A tryptophan on a strand of the target, an ACT domain-containing protein from an Acidobacteriota bacterium, marked a site where aromatic side chains lay among arginines and acidic residues. Both helices of a 68-residue minibinder met this tryptophan. All structures and binding outcomes described here were computed, and none was measured.

Target sequence: MAALDHRTELLPFAVSDEPGYSLTHWTQAHWSIRVWGSLGPFWADSFSLALSHARIGISRGFARQDGAGRWIADFLLSPAADAPDPSSLDFLSLASGAASAHDGGPIVLSHYALDGSPDVGPSLYLEVRGPDRLGFLGSLLRALARLELSPREMLITTREGEAFDRFYLKTLTGGVPSDDVRRALEERLDAAVRARRAGPPRPLADVAGPAA

Starting binder sequence: KEESPKSLESLVKIMEEMFERALDLFERMASLDHGRSKEDAIEYLREYLEFFREVLAEAVKEYKEERR

Co-folded model of the target and the binder:
């Protein structure tokens, strides 16, 4: 009786280094996707930006990589009414990690926190809150990628119209970011908070739309 | 391409698939190496279960509407 093993269909990590994905359509507007395999360290920024360009948000997500750069990522998708049907997209191409054609935009935050203590393991923990709109996640990940920071693990949530995302960041060599990199990150994030506090007196629609 | 979840059999299949996905996530989260990551993972699991609830509510509604 092998009752103590295992749901082998539940763990593509152990199956292959080859990149792959599984898209699930649950009901009309409810989609999820799992992406796995040996993906580039910055595949998620390109993936997220491409989805936002297609007007498909990521409402919730959990992703991690192992020490060999093998990923498994689970995302709940929120297509806008005018988005293409997600089944028409080549998610493997989006996840290839090739150079993205889209630059991330400026980021705006209501709050962030960093924690480099031993309690977060061999990582720099980043927690952010910001506007729940398309492109937020991808722009944030692109800003991290420009500092050569890759998430060992990330947790993406959207609550009451606000993005609330958490990351365990590492360098490309697998270590904790240096003080210089942390300082550069803090400068970028502080600027993002200042941009939020400057407020939007401009005649623009509210920014309460869904976030990536 | 398949029909909406308008039969009892389709509804049961959706529930079974969602249960399997929740177990898979739970098992992956149980293997995390440090306490804060586990706390974050539990929070994500709760959020996933809320999504699950939304899907079930919609599926049951569609099932009831077909039965009328």
């Amino acid at each position: 009786m092998a009752a103590l093993d295992h749901r082998t269909e539940l763990l593509p990590f152990a199956v292959s280094d080859e990149p792959g994905y599984s898209l699930t359509h649950w009901t009309q507007a409810h989609w999820s996707i799992r992406v796995w395999g040996s993906l580039g360290p910055f595949w998620a920024d390109s993936f997220s930006l491409a989805l936002s360009h297609a007007r498909i948000g990521i409402s919730r997500g959990f992703a991690r990589q192992d020490g060999a750069g093998r990923w498994i990522a689970d995302f709940l998708l929120s297509p806008a009414a005018d988005a293409p049907d997600p089944s028409s997209l080549d998610f493997l191409s989006l996840a290839s990690g090739a150079a993205s054609a889209h630059d991330g935009g400026p980021i705006v935050l209501s709050h962030y926190a960093l924690d480099g203590s031993p309690d977060v393991g061999p990582s720099l923990y980043l927690e952010v809150r910001g506007p729940d709109r398309l492109g937020f996640l991808g722009s944030l990940l692109r800003a991290l990628a420009r500092l050569e920071l890759s998430p060992r693990e990330m947790l993406i949530t959207t609550r009451e119209g606000e993005a609330f995302d958490r990351f365990y960041l590492k360098t490309l060599t697998g270590g904790v970011p240096s003080d210089d990199v942390r300082r550069a990150l803090e400068e970028r994030l502080d600027a993002a908070v200042r941009a939020r506090r400057a407020g939007p007196p401009r005649p623009l629609a509210d920014v309460a739309g869904p976030a990536a | 391409k398949e029909e909406s979840p308008k039969s009892l059999e389709s509804l049961v299949k959706i529930m079974e698939e969602m249960f399997e996905r929740a177990l898979d996530l739970f098992e992956r989260m149980a293997s995390l190496d440090h306490g804060r990551s586990k706390e974050d993972a539990i929070e994500y699991l709760r959020e996933y279960l809320e999504f699950f609830r939304e899907v079930l509510a919609e599926a049951v509604k569609e099932y009831k509407e077909e039965r009328r």

Each design added binder mutations to the running best, initially the starting sequence, and was compared with it. Mutations were carried forward only when a design became the new running best.

For binding to the target, p.Pro5Gln + p.Glu20Gln + p.Ser37Asp + p.Glu47Tyr was predicted to be detrimental. The complex could not be modelled reliably, leaving only the former contacts to interpret. In helix 2, Ser37 had hydrogen-bonded to target Glu153, so an aspartate there may have been repelled. Glu47 had formed salt bridges with target Arg60 and Arg159, whereas Pro5 and Glu20 had made little or no contact.

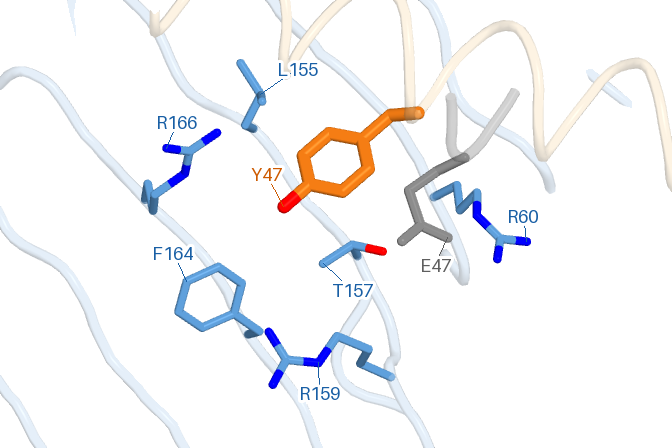
The p.Glu47Tyr site, with the old side chain gray, the new one orange and target residues, including Arg60, Thr157 and Arg159, blue. Here and below, any dashes link polar atoms that lie close in one sampled model; some don't hold up in repeat predictions, and the text doesn't count them.

In the binder, p.Asp40Gln + p.Glu43Tyr + p.Tyr44His was expected to lower affinity for the target. No dependable placement emerged. Both helix 2 acids had paired with target Arg166, and Tyr44 had rested on target Arg60, Gly61, Phe62 and Leu155. A smaller, more polar histidine may have covered that surface poorly, although its effect could not be separated from the others.

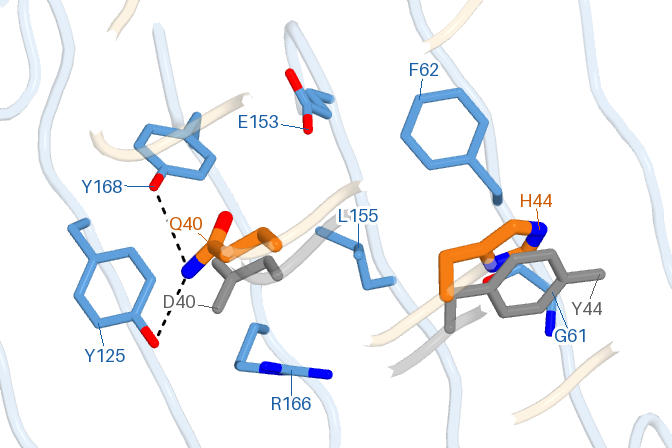
Binder p.Tyr44His and p.Asp40Gln near target Phe62, Leu155, Arg166 and Tyr168.

The next design carried p.Glu20Met + p.Asp24Ser + p.Glu27Arg + p.Glu47Pro, and the prediction was reduced binding. Its position on the target was uncertain. Serine could not retain the salt bridge from Asp24, in helix 1, to target Arg34, and proline, which lacks a backbone amide hydrogen, may have disturbed helix 2.

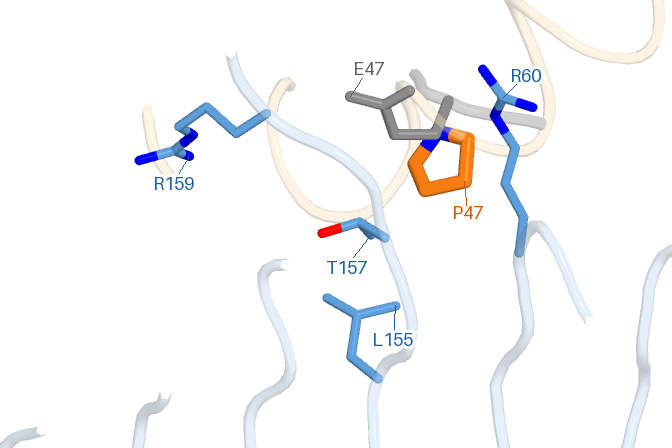
Binder p.Glu47Pro with target Arg60, Leu155, Thr157 and Arg159.

Next came p.His34Phe + p.Glu43Trp, which was predicted to hurt binding. The model was too uncertain to assign new contacts. His34, in the loop between the helices, had touched target Val120 and Tyr168, while Glu43 had paired with target Arg159 and Arg166. Placing a bulky neutral ring beside those arginines was one plausible cost.

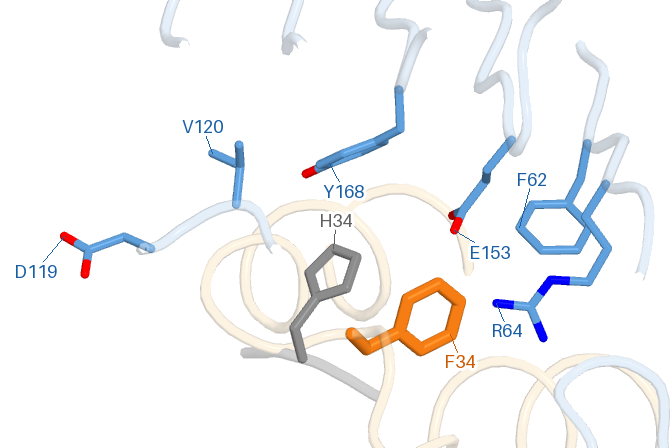
Binder p.His34Phe near target Arg64, Val120 and Tyr168.

For binding to the target, p.Arg46Ile + p.Tyr48Phe was computed to be roughly neutral, and the starting sequence remained the running best. In helix 2, Arg46 had only grazed target Arg159, and Tyr48 had leaned on target Leu76. Neither replacement kept a persistent contact, while binder Glu27 gained a salt bridge to target Arg7 and packing against Leu11. The lost contacts were apparently minor or compensated.

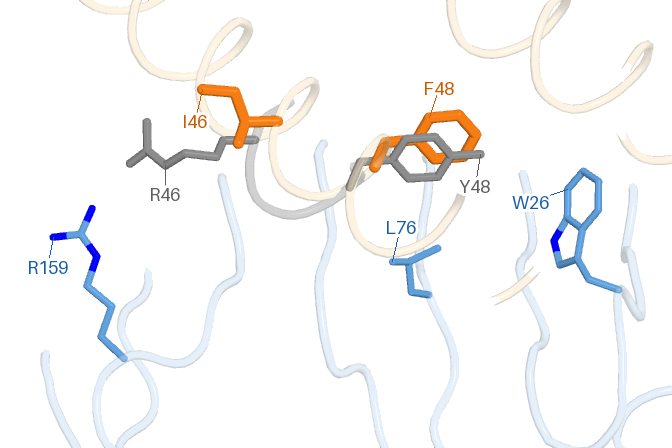
Binder p.Tyr48Phe and p.Arg46Ile with target Trp26, Leu76 and Arg159.

In the binder, p.Glu20Ala + p.Arg28Tyr + p.Glu58Asp was expected to raise affinity, and this design became the running best. Arg28, in helix 1, had paired with target Asp74 but also sat near the like charge of target Arg34. Tyrosine kept the contact with target Ile72 and added Phe62, suggesting that an uncharged ring suited this patch. Ala20 made no lasting contact, and Asp58 kept a hydrogen bond to target His30 while losing Thr27. Binder Tyr44 also gained a hydrogen bond to the backbone of target Asp74. No single mutation could be credited.

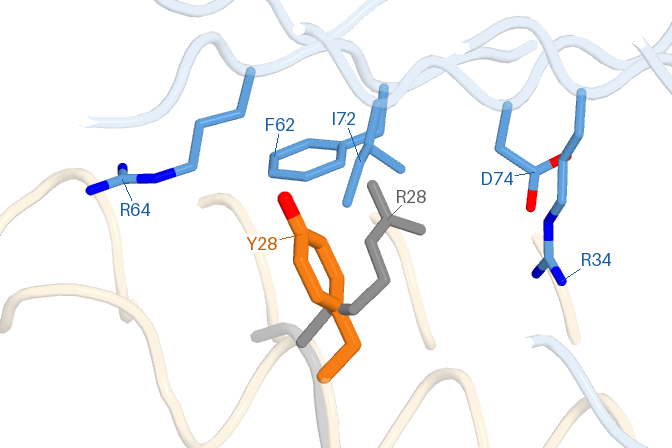
Binder p.Arg28Tyr among target Arg34, Phe62, Ile72 and Asp74.

The following design introduced p.Glu39Lys + p.Asp40Trp, and the prediction was enhanced binding, making it the running best. Asp40 had bonded to target Arg166 and Tyr168 but lay close to the negative charge of Glu153. Trp40 spread across target Phe62, Tyr125, Glu153, Met154, Leu155, Arg166, Phe167 and Tyr168. Because binder position 39 stayed off the interface, the gain probably arose from burying the broad indole ring and relieving repulsion.

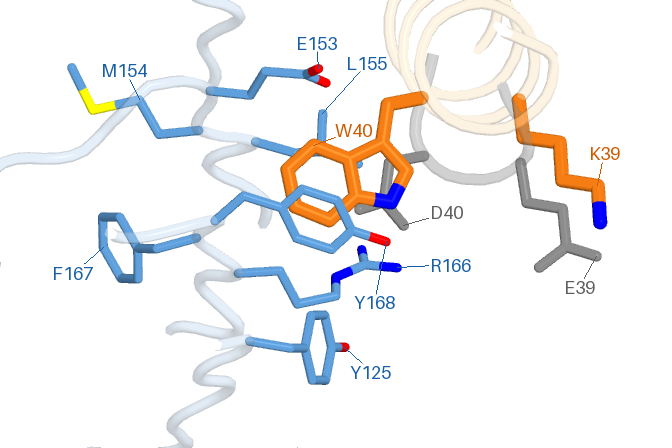
Binder p.Asp40Trp and p.Glu39Lys with target Tyr125, Glu153, Leu155, Arg166 and Tyr168.

Next came p.Ser10Ile + p.Asp24Trp + p.Phe51Trp + p.Asp58Asn, which was predicted to hurt binding. Trp24 lay against target Leu10, Phe13, Arg34 and Ile72, but gave up the aspartate's salt bridge to Arg34 and hydrogen bond to the Phe13 backbone. In helix 2, Trp51 extended to target Trp31 and Arg60, and Asn58 lost the hydrogen bond to target His30. Binder Ile10 remained out of contact. The added packing seemingly failed to repay the lost polar interactions.

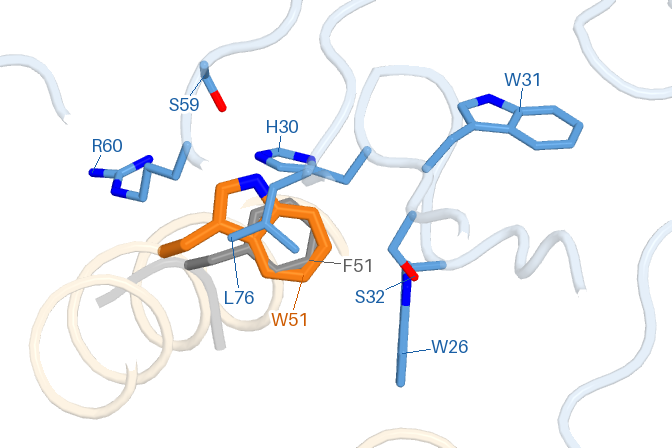
Binder p.Phe51Trp beside target Trp26, His30, Trp31, Arg60 and Leu76.

For binding to the target, p.Glu3Asp + p.Ser4Gly + p.Glu47Pro was predicted to be strongly detrimental. The binder's N-terminal loop positions had no regular contact before or after. Pro47 still touched target Arg60 and Thr157, but without the glutamate's salt bridges to Arg60 and Arg159. With so much contact retained, strain from proline within helix 2 was a plausible reason for the size of the decline.

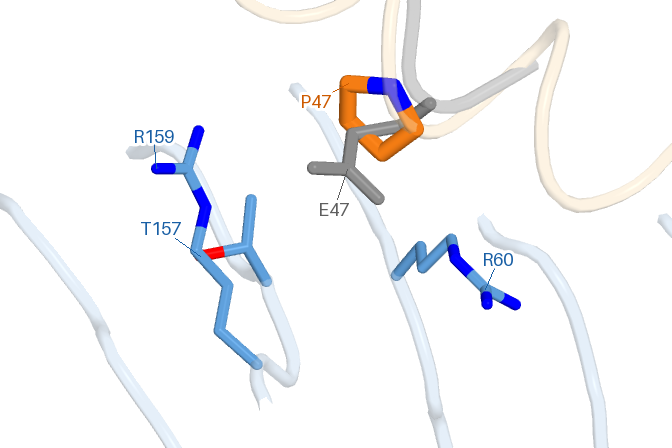
Binder p.Glu47Pro beside target Arg60, Thr157 and Arg159.

In the binder, p.Trp40Ala + p.Glu66Asp was expected to lower affinity. Alanine only brushed target Phe62, Glu153 and Leu155, vacating most of the surface that tryptophan had covered. Binder position 66 did not engage the target with either acid, so the result pointed to a need for bulk at position 40.

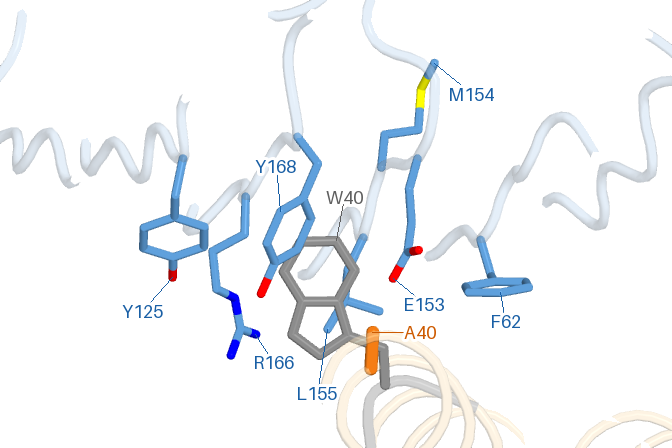
Binder p.Trp40Ala with target Phe62, Tyr125, Glu153, Leu155 and Tyr168.

Another design combined p.Arg21His + p.Tyr28Trp + p.His34Glu + p.Glu47Leu, and the prediction was enhanced binding, so it became the running best. In helix 1, His21 stayed against target Trp26, exchanged a hydrogen bond to target Ser32 for one to Asp74, and removed a positive charge near target Arg34. Trp28 retained target Phe13, Phe62 and Ile72 and also reached Arg64. Glu34 had no stable partner. Leu47 preserved packing against target Arg60 and Thr157, indicating that the salt bridges at this position were dispensable in this combination. Individual contributions were unresolved.

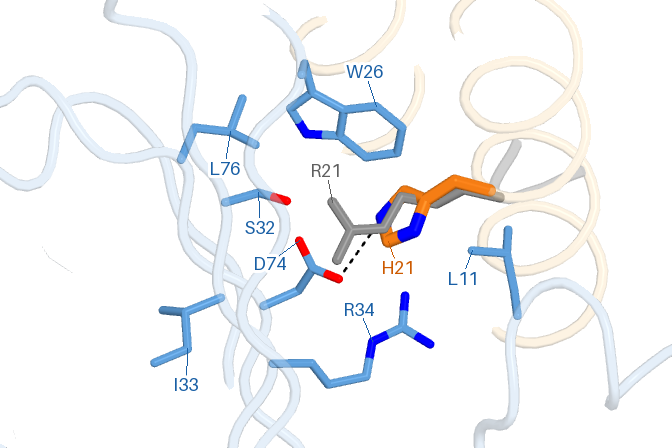
Binder p.Arg21His among target Trp26, Ser32, Arg34 and Asp74.

Next came p.Asp24Ala + p.Tyr44Phe + p.Phe51Trp, which was predicted to hurt binding. Ala24 lost the salt bridge to target Arg34. Phe44 kept the tyrosine's packing but, lacking a hydroxyl, lost its hydrogen bonds to the side chain and backbone of target Asp74. Binder His21 also lost its bond to that aspartate. Trp51 reached target Trp31 and Ser32, yet wider contact again accompanied a poorer result.

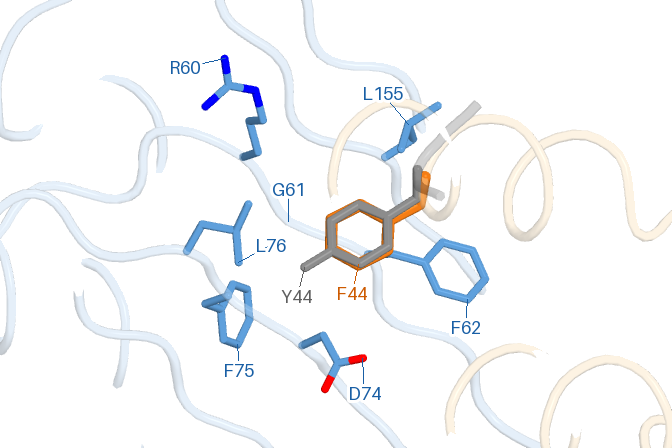
Binder p.Tyr44Phe near target Arg60, Phe62, Asp74 and Leu155.

For binding to the target, p.Asp24Asn + p.Phe51Leu was computed to be detrimental. Asn24 reduced the salt bridge with target Arg34 to a hydrogen bond. Leu51 kept target His30 and Leu76 but no longer reached Trp26 or Arg60, and binder Glu54 lost its pairing with that arginine. The missing charge, the missing ring or both could have been responsible.

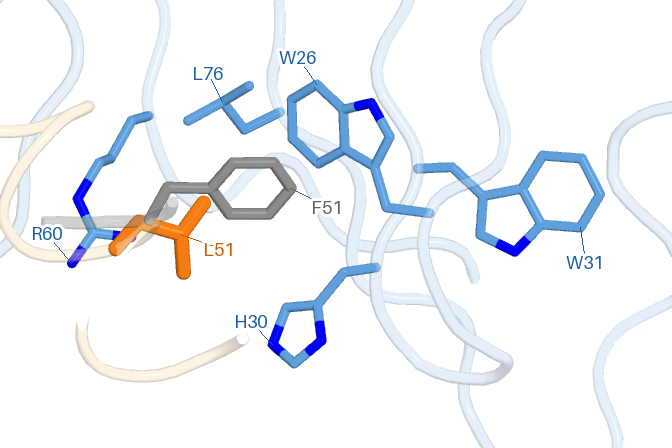
Binder p.Phe51Leu with target Trp26, His30, Arg60 and Leu76.

In the binder, p.Met18Val + p.Asp24Glu + p.Tyr44Ile was expected to lower affinity sharply. Val18 still met target Trp26, and Glu24 kept the salt bridge to target Arg34, although it left Phe13. The largest change was at Ile44, which touched only target Phe62 and offered no hydrogen bond to Asp74. Binder Trp40 also lost target Phe62 and Tyr125, suggesting that the tyrosine ring had helped to seat its neighbour.

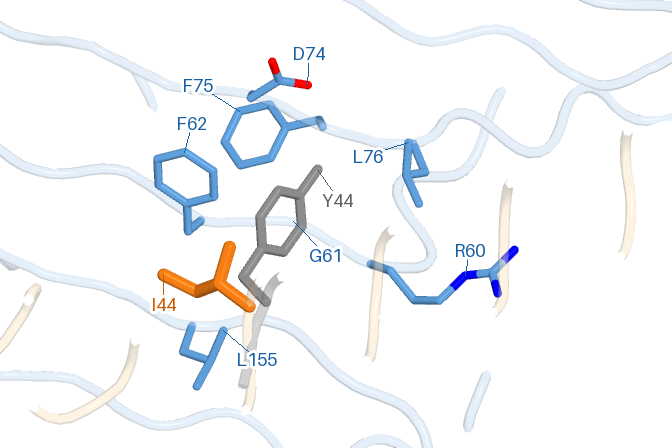
Binder p.Tyr44Ile near target Gly61, Phe62, Asp74 and Leu155.

A further design carried p.Tyr44Phe + p.Phe51Trp, and the prediction was reduced binding. This pair was therefore unfavorable even with binder Asp24 intact. Phe44 again preserved packing without the hydrogen bonds to target Asp74, while Trp51 added target Trp31. Loss of the hydroxyl was a reasonable explanation, but every design containing Trp51 had fared worse, so the larger ring may also have contributed.

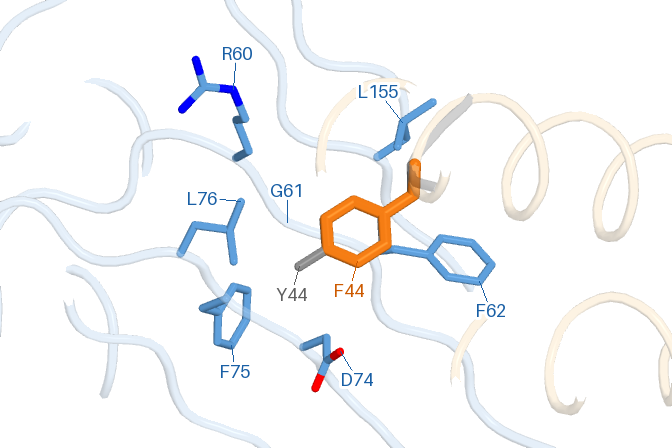
Binder p.Tyr44Phe with target Phe62, Asp74, Phe75 and Leu76.

Next came p.Trp40Phe + p.Ala41Val, which was predicted to hurt binding. Phe40 retained most of the tryptophan's partners but missed target Phe167, and Val41 touched target Phe62 as alanine had. Nearby, binder Ser37 lost its hydrogen bond to target Glu153, and binder Arg36 left target Tyr168. The smaller ring or the bulkier, branched valine may have shifted this end of helix 2.

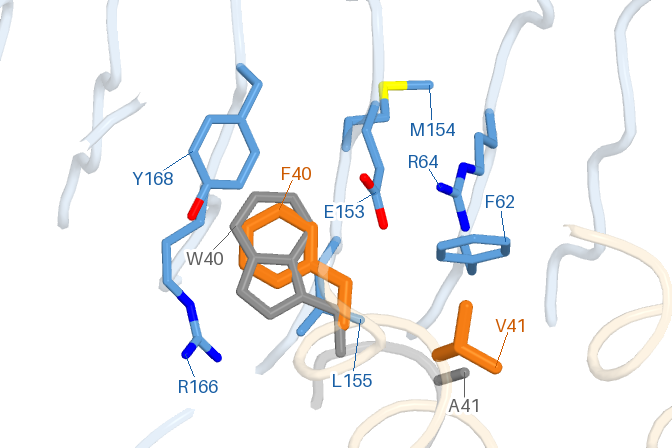
Binder p.Trp40Phe and p.Ala41Val with target Phe62, Glu153, Leu155 and Tyr168.

For binding to the target, p.Arg36Ser + p.Glu43Asp + p.Glu54Lys + p.Glu62Gln was predicted to be detrimental. Along helix 2, Ser36 lost the hydrogen bond to the backbone of target Val120, the shorter Asp43 scarcely reached target Arg166, and Gln62 lost the bond to target Thr27. Lys54 replaced a salt bridge to target Arg60 with like-charge proximity. Any of these changes could have contributed.

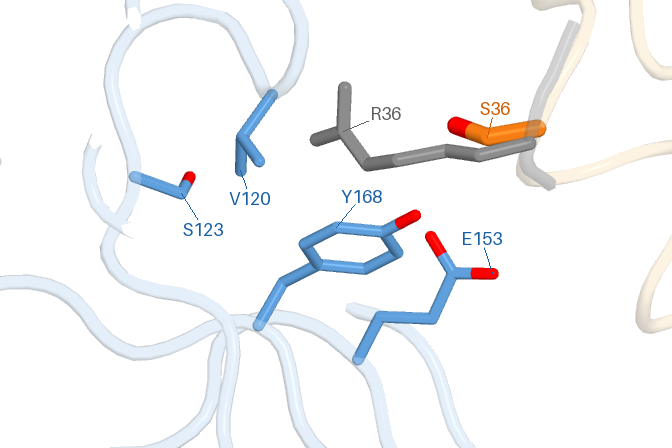
Binder p.Arg36Ser near target Val120, Ser123, Glu153 and Tyr168.

The best design overall carried p.Glu20Ala + p.Arg21His + p.Arg28Trp + p.His34Glu + p.Glu39Lys + p.Asp40Trp + p.Glu47Leu + p.Glu58Asp relative to the start. Its predicted binding was far better than that of the starting binder, and its interface was modelled with confidence.

Final binder sequence: KEESPKSLESLVKIMEEMFAHALDLFEWMASLDEGRSKKWAIEYLRLYLEFFREVLADAVKEYKEERR

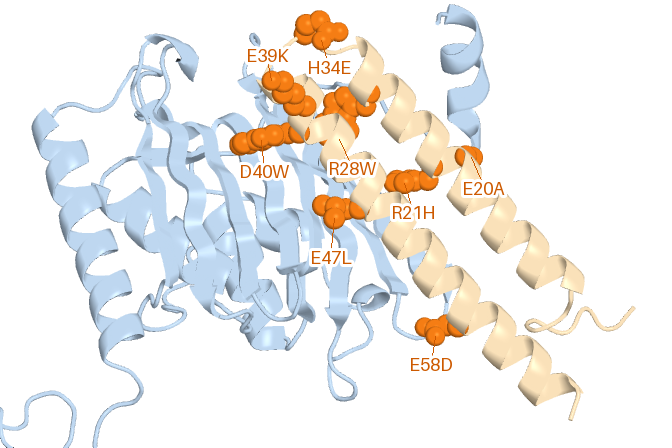
The whole final complex, with the target pale blue, the binder pale orange and side chains that differ from the start as orange spheres.

Taken together, the predictions favored large aromatic binder residues around target Phe62: tryptophan at position 28 toward Phe13 and Ile72, tryptophan at 40 toward Leu155 and Tyr168, and tyrosine at 44 with its hydroxyl available to Asp74. Around target Trp26, they favored phenylalanine at binder position 51 and histidine at 21. Acidic binder residues at 24, 43 and 54 complemented target Arg34, Arg166 and Arg60, respectively, whereas leucine sufficed at 47. Because mutations were made in groups, these preferences remained inferences. The predictions argued against proline in helix 2, smaller side chains at 40 or 44, leucine or tryptophan at 51, positive charge beside the target's arginines, and trading the polar contacts of binder Asp24 or Tyr44 for packing alone.